The target is holo-[acyl-carrier-protein] synthase from a Chloroflexota bacterium.

Target sequence: MLRDPSYQHELPALGVDIVRVERIAGVLQRHPTRFEARVLTDAERSYVRARPENMAGRWAAKEAVSKVLGLGVRGIGWREIEIERLSTGQPMVRLHGNAALRAVQLGIAAIAVSITHEREYAVAVAFGQRTAIEA

Starting binder sequence: MKYKDLNEEEKKILEAAFNALRKKYSEEEVEKIKEKLKEYIDEGLDDEDFEEFIEELKEFKDENGELDLDGVIDAMIMFGIPLPDDNR

Modelled complex:
């Protein structure tokens, strides 16, 4: 029973990423408009407001989510992985375009994310909840 | 678009980018970056994003045709192309 091969696809998908805030700050300094525009949706830009710690957190979160989607390569646009902020401050993942299609292909119903940052590093963990086994 | 369909100008710009990366990364690491970029192009980069990536790289070309390392790294980061972790 416990070793039935069919349950192997029930394991949650996990992604983690860590990035130096200084690395992100440098890119923001050299490309103050273009970096945010490429990585963030308009809603995300209004929240991040060019603050390096916030940008690094969103970067790490998008990286962690892309790992949940099983991408050995980033064939998905940064803005297709949107990190919404709830009124409580909690981050929520919203997928668009090819990222959303990828989640369906993998049977991933939802992705949770947690983000933290210090002055030197930002870390994010993403957790993919799978759909029903027969889906 | 597929990696095999790159025109000669695009191939030259990418090779210049890899040459710039060799100033910081080992040959093994650069080969990993090449593999990831090929997968990125083949699996999901739309033509508009790829053209923007190439134009971003071109902005860092000097008078000798070489690309600035920091500019190449920035472009890789902005377009989501994985680089080896600097804090190993």
């Amino acid at each position: 029973m416990l070793r039935d091969p069919s349950y192997q696809h029930e394991l949650p998908a996990l992604g983690v990423d860590i990035v130096r805030v200084e690395r992100i700050a440098g890119v923001l300094q050299r490309h103050p408009t273009r970096f945010e525009a490429r990585v963030l949706t308009d809603a995300e830009r209004s929240y991040v407001r060019a603050r390096p710690e916030n940008m690094a957190g969103r970067w790490a979160a998008k990286e962690a989510v892309s790992k949940v989607l099983g991408l050995g390569v980033r064939g998905i646009g940064w803005r297709e992985i949107e990190i919404e902020r709830l009124s409580t401050g909690q981050p929520m993942v919203r997928l668009h375009g090819n990222a959303a299609l990828r989640a369906v292909q993998l049977g991933i119903a939802a992705i949770a994310v947690s983000i933290t940052h210090e002055r030197e590093y930002a870390v994010a963990v993403a957790f993919g909840q799978r759909t029903a086994i027969e889906a | 678009m597929k990696y095999k369909d790159l025109n000669e100008e695009e191939k030259k710009i990418l090779e210049a980018a890899f040459n710039a990366l060799r100033k910081k990364y080992s040959e093994e690491e650069v080969e990993k970056i090449k593999e990831k970029l090929k997968e990125y192009i083949d699996e999901g980069l739309d033509d508009e994003d790829f053209e923007e990536f190439i134009e971003e790289l071109k902005e860092f070309k000097d008078e000798n045709g070489e690309l600035d390392l920091d500019g190449v790294i920035d472009a890789m980061i902005m377009f989501g192309i994985p680089l080896p972790d600097d804090n190993r």

No experiment stands behind what follows: the structures and the binding effects alike are computational predictions.

Is binding impaired by F60E, a swap in the loop after the binder's third helix, relative to the incumbent (the best design so far, which at this point is the starting design)?

Result: No, it's predicted to be preserved, and the incumbent stays. The binder's F60 rests against the target's H31, while E60 hardly reaches it. That contact probably contributes little in this design, since losing most of it costs nothing visible.

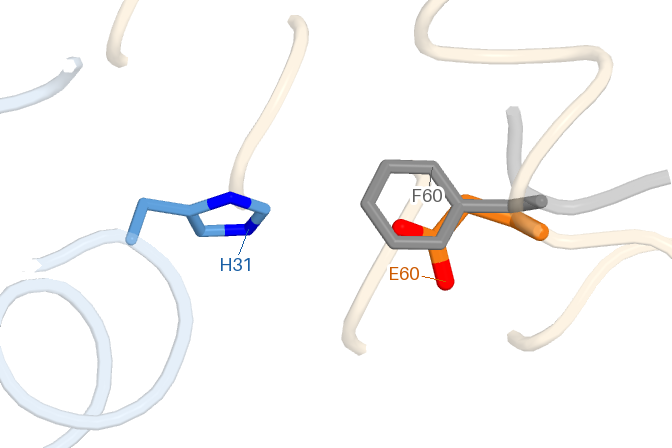
F60E on the binder beside the target's H31, with the old side chain in gray, the new one in orange and the target's residue in blue. Throughout, dashed lines are the polar contacts of just the one model drawn; the text follows the consensus of the predictions, so the two can differ.

Rank E39R, on the binder's second helix, against the incumbent: which is expected to bind the target more strongly?

Result: Neither; the two look equivalent in the predictions, so the incumbent stays. E39 lies against the target's V73, and R39 has no lasting contact. V73 is nonpolar and offers no charge to pair with, which may be why reversing the charge here matters so little.

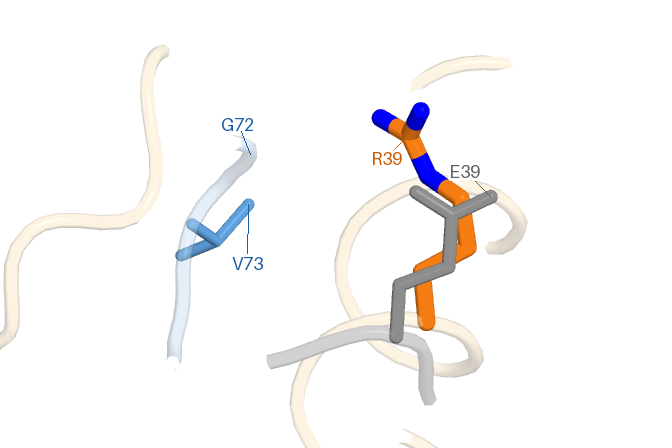
E39R on the binder, with the target's G72 and V73.

Will Y40W and E43M, both on the second helix, together with N87M near the binder's C-terminal end, let it engage the target more strongly?

Result: No, about as strongly, by prediction; the incumbent stays. Y40 packs against the target's V73 and R74, whereas W40 only grazes R74. E43 has a slight contact with V73 that M43 lacks, and residue 87 touches nothing steadily in either form. A larger aromatic ring at 40 evidently doesn't guarantee more contact.

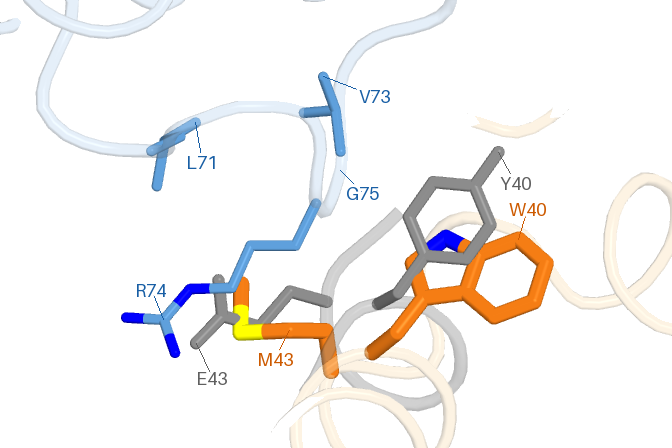
Y40W and E43M on the binder, with the target's L71, V73, R74 and G75.

How would I73R, on the binder's fourth helix, change the interaction with the target?

Result: It is predicted to strengthen it, and R73 joins the incumbent. I73 has no steady contact. R73 packs against the target's R23, and its backbone hydrogen-bonds to that same residue. Nearby, the binder's D74 gains a salt bridge with R23, while F60 and D70 come to pack on R30. Two positive side chains close together should repel, so charge attraction at 73 itself can't be the reason; the contacts leave the gain only partly explained.

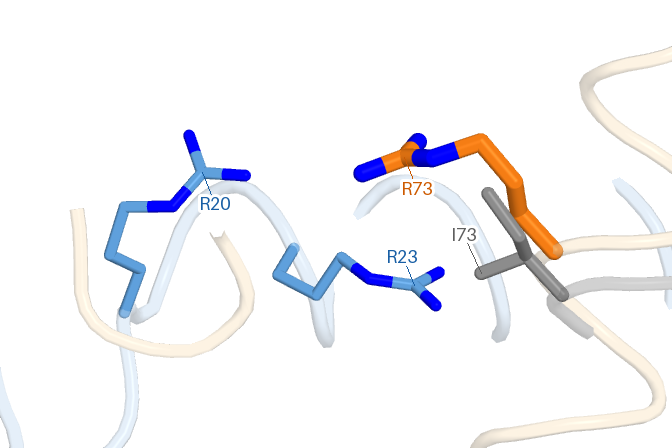
I73R on the binder, with the target's R20 and R23.

Evaluate how D70E plus I77F, both on the fourth helix, affects the binder compared with the incumbent.

Result: The pair probably outperforms it, and both swaps are carried forward. I77 packs on the target's R23 and W59; F77 reaches those and also I24, V27 and F35. Meanwhile E70 has less contact with R30 than D70 does, and M78 loses its packing on R34. The larger nonpolar ring suits such a greasy patch, though this step can't divide the credit between the two swaps.

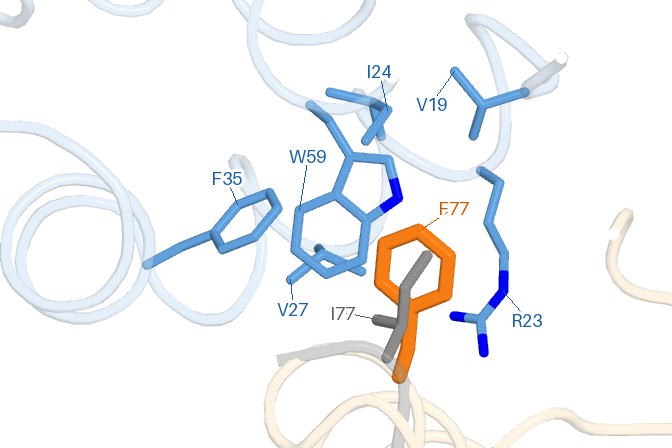
I77F on the binder, with the target's V19, R23, I24, V27, F35 and W59.

Quick question: do F60N, in the loop, and E70A and M78I, on the fourth helix, make the binder bind the target better?

Result: No, it's predicted to bind far worse, and the incumbent stays. F60 packs on the target's R30 and H31; N60 has no steady contact. E70's slight touch on R30 disappears with A70. I78 still packs on V27, H31, F35 and R38, but the backbone hydrogen bonds that M78 makes to R38 and W78 are gone. The likely theme is lost contact, with no way to tell which swap does the most harm.

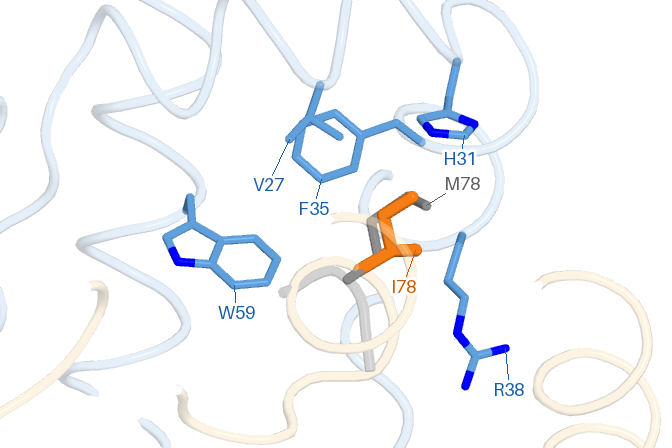
M78I on the binder, with the target's V27, H31, F35, R38 and W59.

Is binding impaired by E56Q, on the third helix, combined with D74L, on the fourth?

Result: Yes, badly impaired by prediction; the incumbent stays. E56 packs on the target's R34. D74 forms salt bridges with R23 and R30, hydrogen-bonds to H31, and packs on V27 and H31. With both swaps in place the model can't settle on a reliable arrangement, so the new contacts can't be read. Both swaps remove a negative charge that faces arginines, which plausibly hurts, but their shares can't be separated.

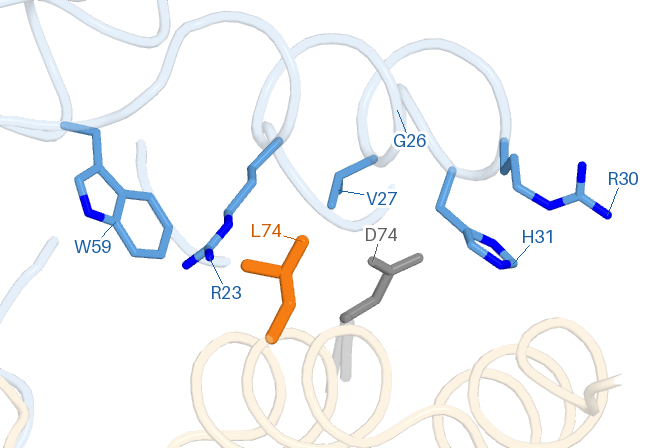
D74L on the binder, with the target's R23, G26, V27, R30, H31 and W59.

Rank E56D, on the third helix, against the incumbent: which is expected to bind the target more strongly?

Result: The variant appears stronger in the predictions, and D56 joins the incumbent. E56 only packs on the target's R34, while D56 forms salt bridges with R34 and R38. The binder also shifts its pose: E52 trades its salt bridge with R38 for one with R79, D49 loses its own with R38, Y40 gains a hydrogen bond to R74, and F60 leaves R30. Pairing an acid with these arginines is a sensible reason for the gain, though the shift may contribute.

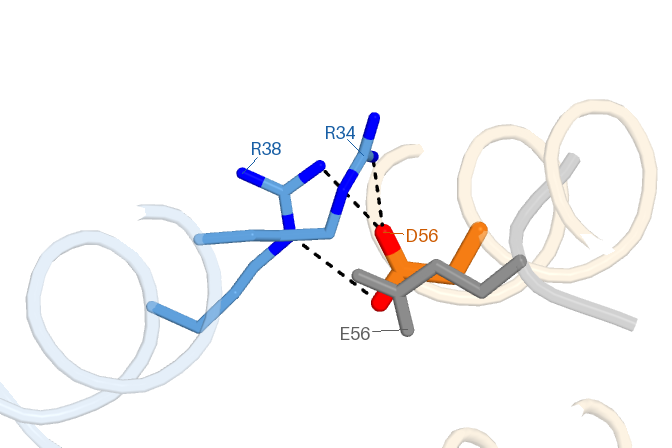
E56D on the binder, with the target's R34 and R38.

Will L45M and F60I, both in loops, let the binder engage the target more strongly?

Result: No, less strongly, by prediction; the incumbent stays. M45 keeps the same slight contact with the target's G75 as L45. F60 packs on H31 and R34, but I60 touches nothing steadily, and the binder's E59 also loses its packing on R34. E52 regains a salt bridge with R38, without rescuing the result. The loss of the ring at 60 is the likelier cause, though the swaps aren't tested apart here.

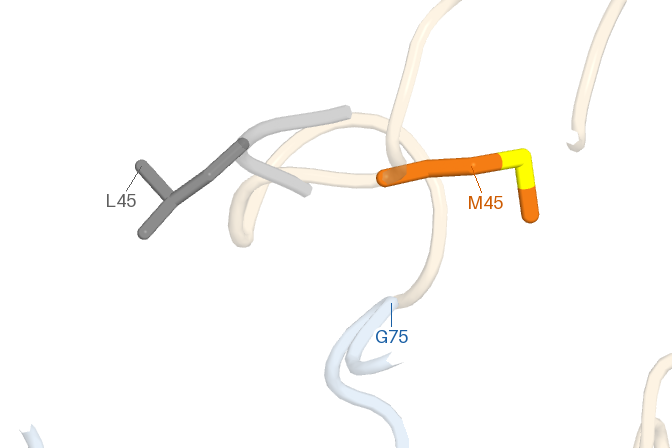
L45M on the binder, with the target's G75 and the old binder laid onto the new pose.

How would F77I, on the fourth helix, change the interaction with the target?

Result: It is predicted to weaken it, and the incumbent keeps F77. F77 packs on the target's R23, I24, V27, F35 and W59; I77 holds R23, V27 and W59 but loses I24 and F35. New contacts elsewhere, including a salt bridge from E52 to R38, don't make up for it. This swap stands alone, so it supports the view that the bulkier ring fills this greasy patch better.

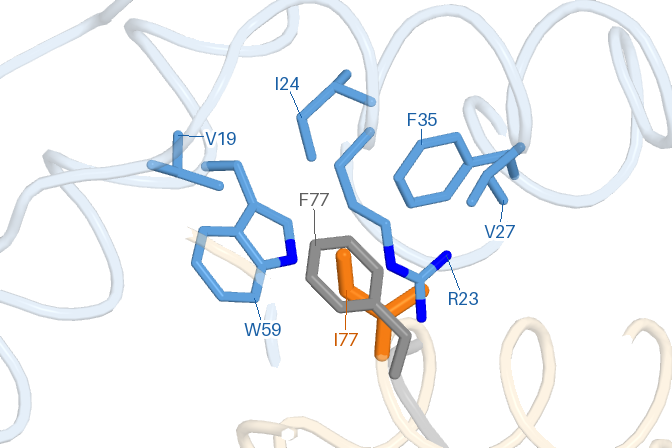
F77I on the binder, with the target's V19, R23, I24, V27, F35 and W59.

Evaluate how F60Y plus G80S, both in loops, affects the binder compared with the incumbent.

Result: The pair probably underperforms it, and the incumbent stays. Y60 gains a hydrogen bond to the target's H31 and still packs there, but loses R34. G80 barely meets W78, while S80 hydrogen-bonds to E63. Elsewhere, E59 loses its packing on R34 and F77 loses F35. Since both new side chains gain a hydrogen bond, the contacts at the swapped positions don't clearly account for the drop.

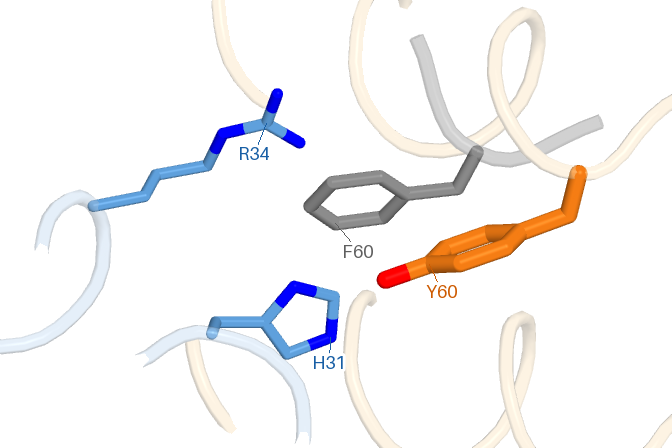
F60Y on the binder, with the target's H31 and R34.

Quick question: do E43N, on the second helix, L45M, in the loop after it, and G80R, in the loop after the fourth helix, make the binder bind the target better?

Result: Yes, predicted binding goes up, and all three are carried forward. R80 replaces a glycine that barely meets the target's W78: it packs on W78, forms a salt bridge with E63, and hydrogen-bonds to S66 and to the backbone of I76. N43 merely brushes R74, and M45 loses its slight touch on G75. The backbone of the binder's G44 now hydrogen-bonds with that of G75, and E52 returns from R79 to R38. R80's positive charge beside E63 is the most visible reason, but the three arrive together.

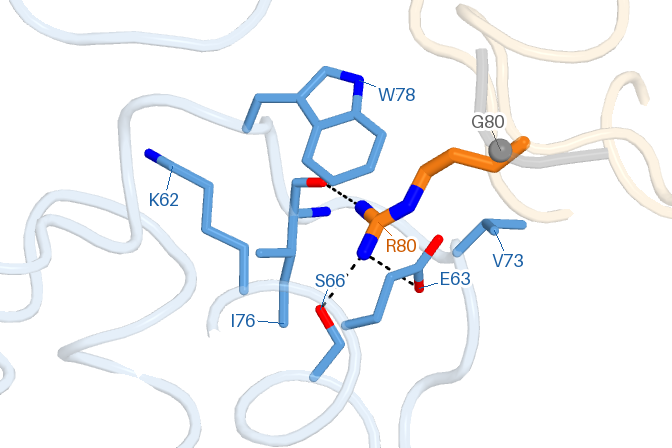
G80R on the binder, with the target's K62, E63, S66, V73, I76 and W78.

Is binding impaired by E52I, on the third helix?

Result: Yes, impaired by prediction, so the incumbent stays. E52 forms a salt bridge with the target's R38; I52 can only pack against it. M78 and F79 also lose their packing on R38. A nonpolar side chain can't pair with the arginine's charge, which probably explains the loss.

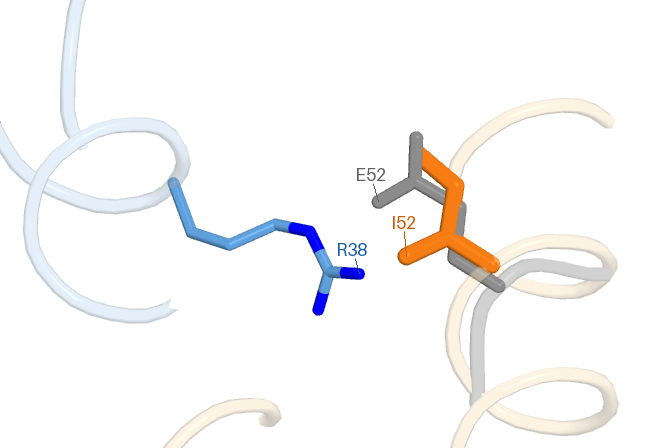
E52I on the binder, with the target's R38.

Rank F77Y, on the fourth helix, with L83K, in the loop beyond it, against the incumbent: which is expected to bind the target more strongly?

Result: The incumbent, by a wide margin in the predictions, and it stays. Y77 keeps the target's R23, V27 and W59 but loses V19 and I24. L83 barely meets R23, and K83 puts a second positive charge near it. The backbone hydrogen bond from R73 to R23 also goes, as does the one from R80's side chain to the backbone of I76. A polar hydroxyl among nonpolar residues and a charge clash are both plausible culprits, and this step can't separate them.

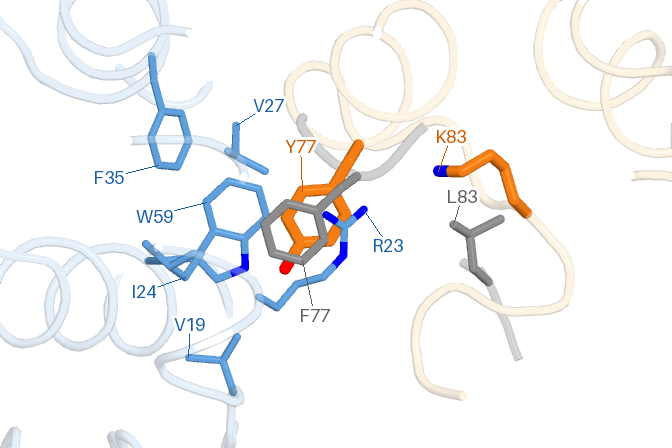
F77Y and L83K on the binder, with the target's V19, R23, I24, V27, F35 and W59.

Will E70W, R73Q and F79D, all on the fourth helix, let the binder engage the target more strongly?

Result: No, far less strongly, by prediction; the incumbent stays. E70 packs on the target's R30 and forms a salt bridge with it, R73's backbone hydrogen-bonds to R23, and F79 packs on R38. With the three swaps, the model finds no arrangement it can trust, so there are no dependable new contacts to compare. Losing E70's charge opposite R30 may matter, but no single swap can be blamed.

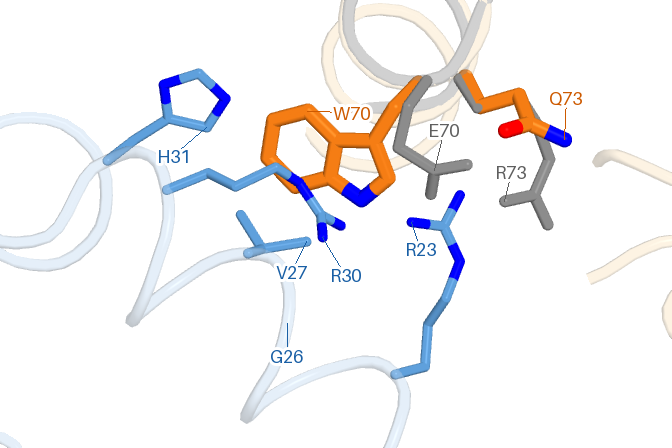
E70W and R73Q on the binder, laid onto the earlier design's pose, with the target's R23, G26, V27, R30 and H31.

How would N43W and G44E, neighbors on the second helix, change the interaction with the target?

Result: They are predicted to weaken it, and the incumbent stays. W43 has no more than the glancing contact with the target's R74 that N43 has. G44's backbone hydrogen bond with the backbone of G75 gives way to one from E44's side chain to the backbone of R74. Farther off, F60 trades R34 for R30, and D74 loses its hydrogen bond to H31. The big ring at 43 gains nothing visible; beyond that, the cause is unclear.

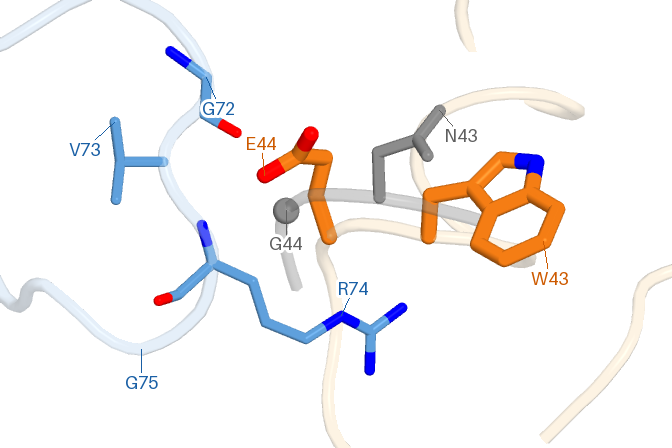
N43W and G44E on the binder, with the target's G72, V73, R74 and G75.

Evaluate how R73Y, on the fourth helix, plus R80D, in the loop after it, affects the binder compared with the incumbent.

Result: The pair probably underperforms it, and the incumbent stays. Y73 barely meets the target's R23 and lacks R73's backbone hydrogen bond. D80 still packs on W78, but R80's salt bridge with E63 and its hydrogen bonds to S66 and the backbone of I76 are gone. An acid now sits near the acidic E63, and that repulsion is a likely part of the loss, alongside whatever R73Y costs.

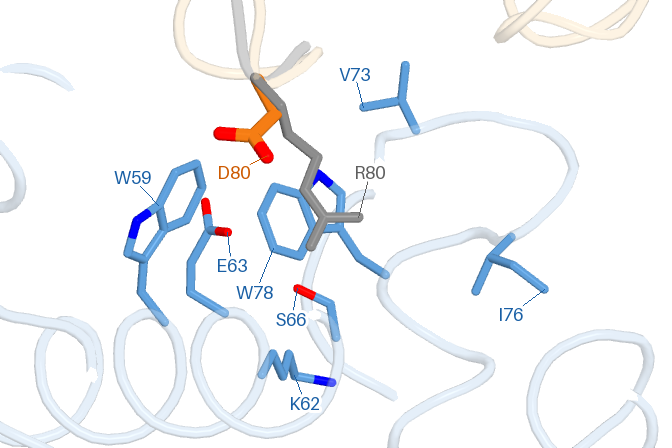
R80D on the binder, with the target's W59, K62, E63, S66, V73, I76 and W78.

Quick question: does D5N, in a loop near the binder's N-terminus, make it bind the target better?

Result: No, predicted binding stays about the same, and the incumbent stays. Neither D5 nor N5 has a steady contact with the target, so a neutral outcome is unsurprising.

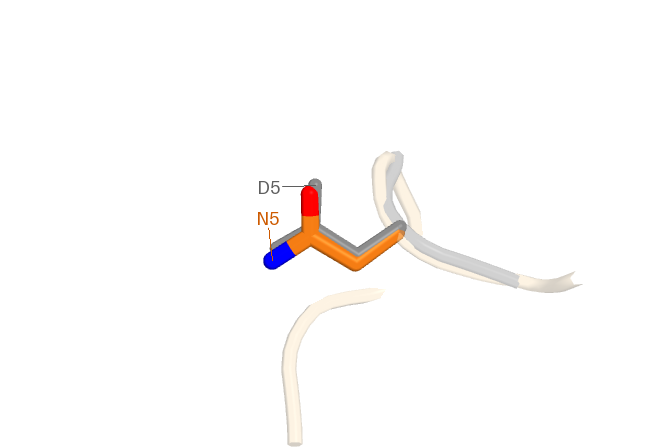
D5N on the binder, where no target residue is close enough to be drawn.

The last incumbent is therefore the best design overall, predicted to be far better than the start. It carries E43N, L45M, E56D, D70E, I73R, I77F and G80R.

Final binder sequence: MKYKDLNEEEKKILEAAFNALRKKYSEEEVEKIKEKLKEYIDNGMDDEDFEEFIEDLKEFKDENGELDLEGVRDAMFMFRIPLPDDNR

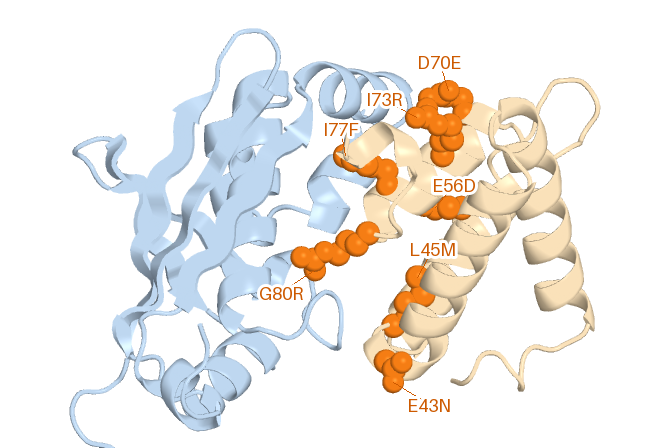
The whole final complex, with the target in pale blue, the binder in pale orange, and the side chains that differ from the start as orange spheres.

What, then, does this target want from a binder? The predictions favor a nonpolar aromatic at 77, set among the target's V19, I24, V27 and W59: isoleucine alone is worse there, and tyrosine is far worse, though only tested alongside L83K. They favor acids facing the target's arginines. Aspartate beats glutamate at 56, and glutamate beats isoleucine at 52; acids at 70 and 74 also look valuable, but their replacements are tested only in groups. An arginine at 80 suits E63, while serine and aspartate there appear only in losing pairs. Arginine at 73 helps for reasons the contacts don't settle.

Phenylalanine at 60 is a softer preference: glutamate matches it in the starting design, and the later losses all involve other swaps too. Keeping M78, F79 and G44 is prudent on similarly mixed evidence. Positions 5 and 39 tolerate the single swaps tried. The things to avoid are removing acids that face arginines, placing an acid beside E63, and putting polar groups into the greasy patch around 77. Extra positive charge near R23 also deserves caution, although R73 shows that it isn't always harmful.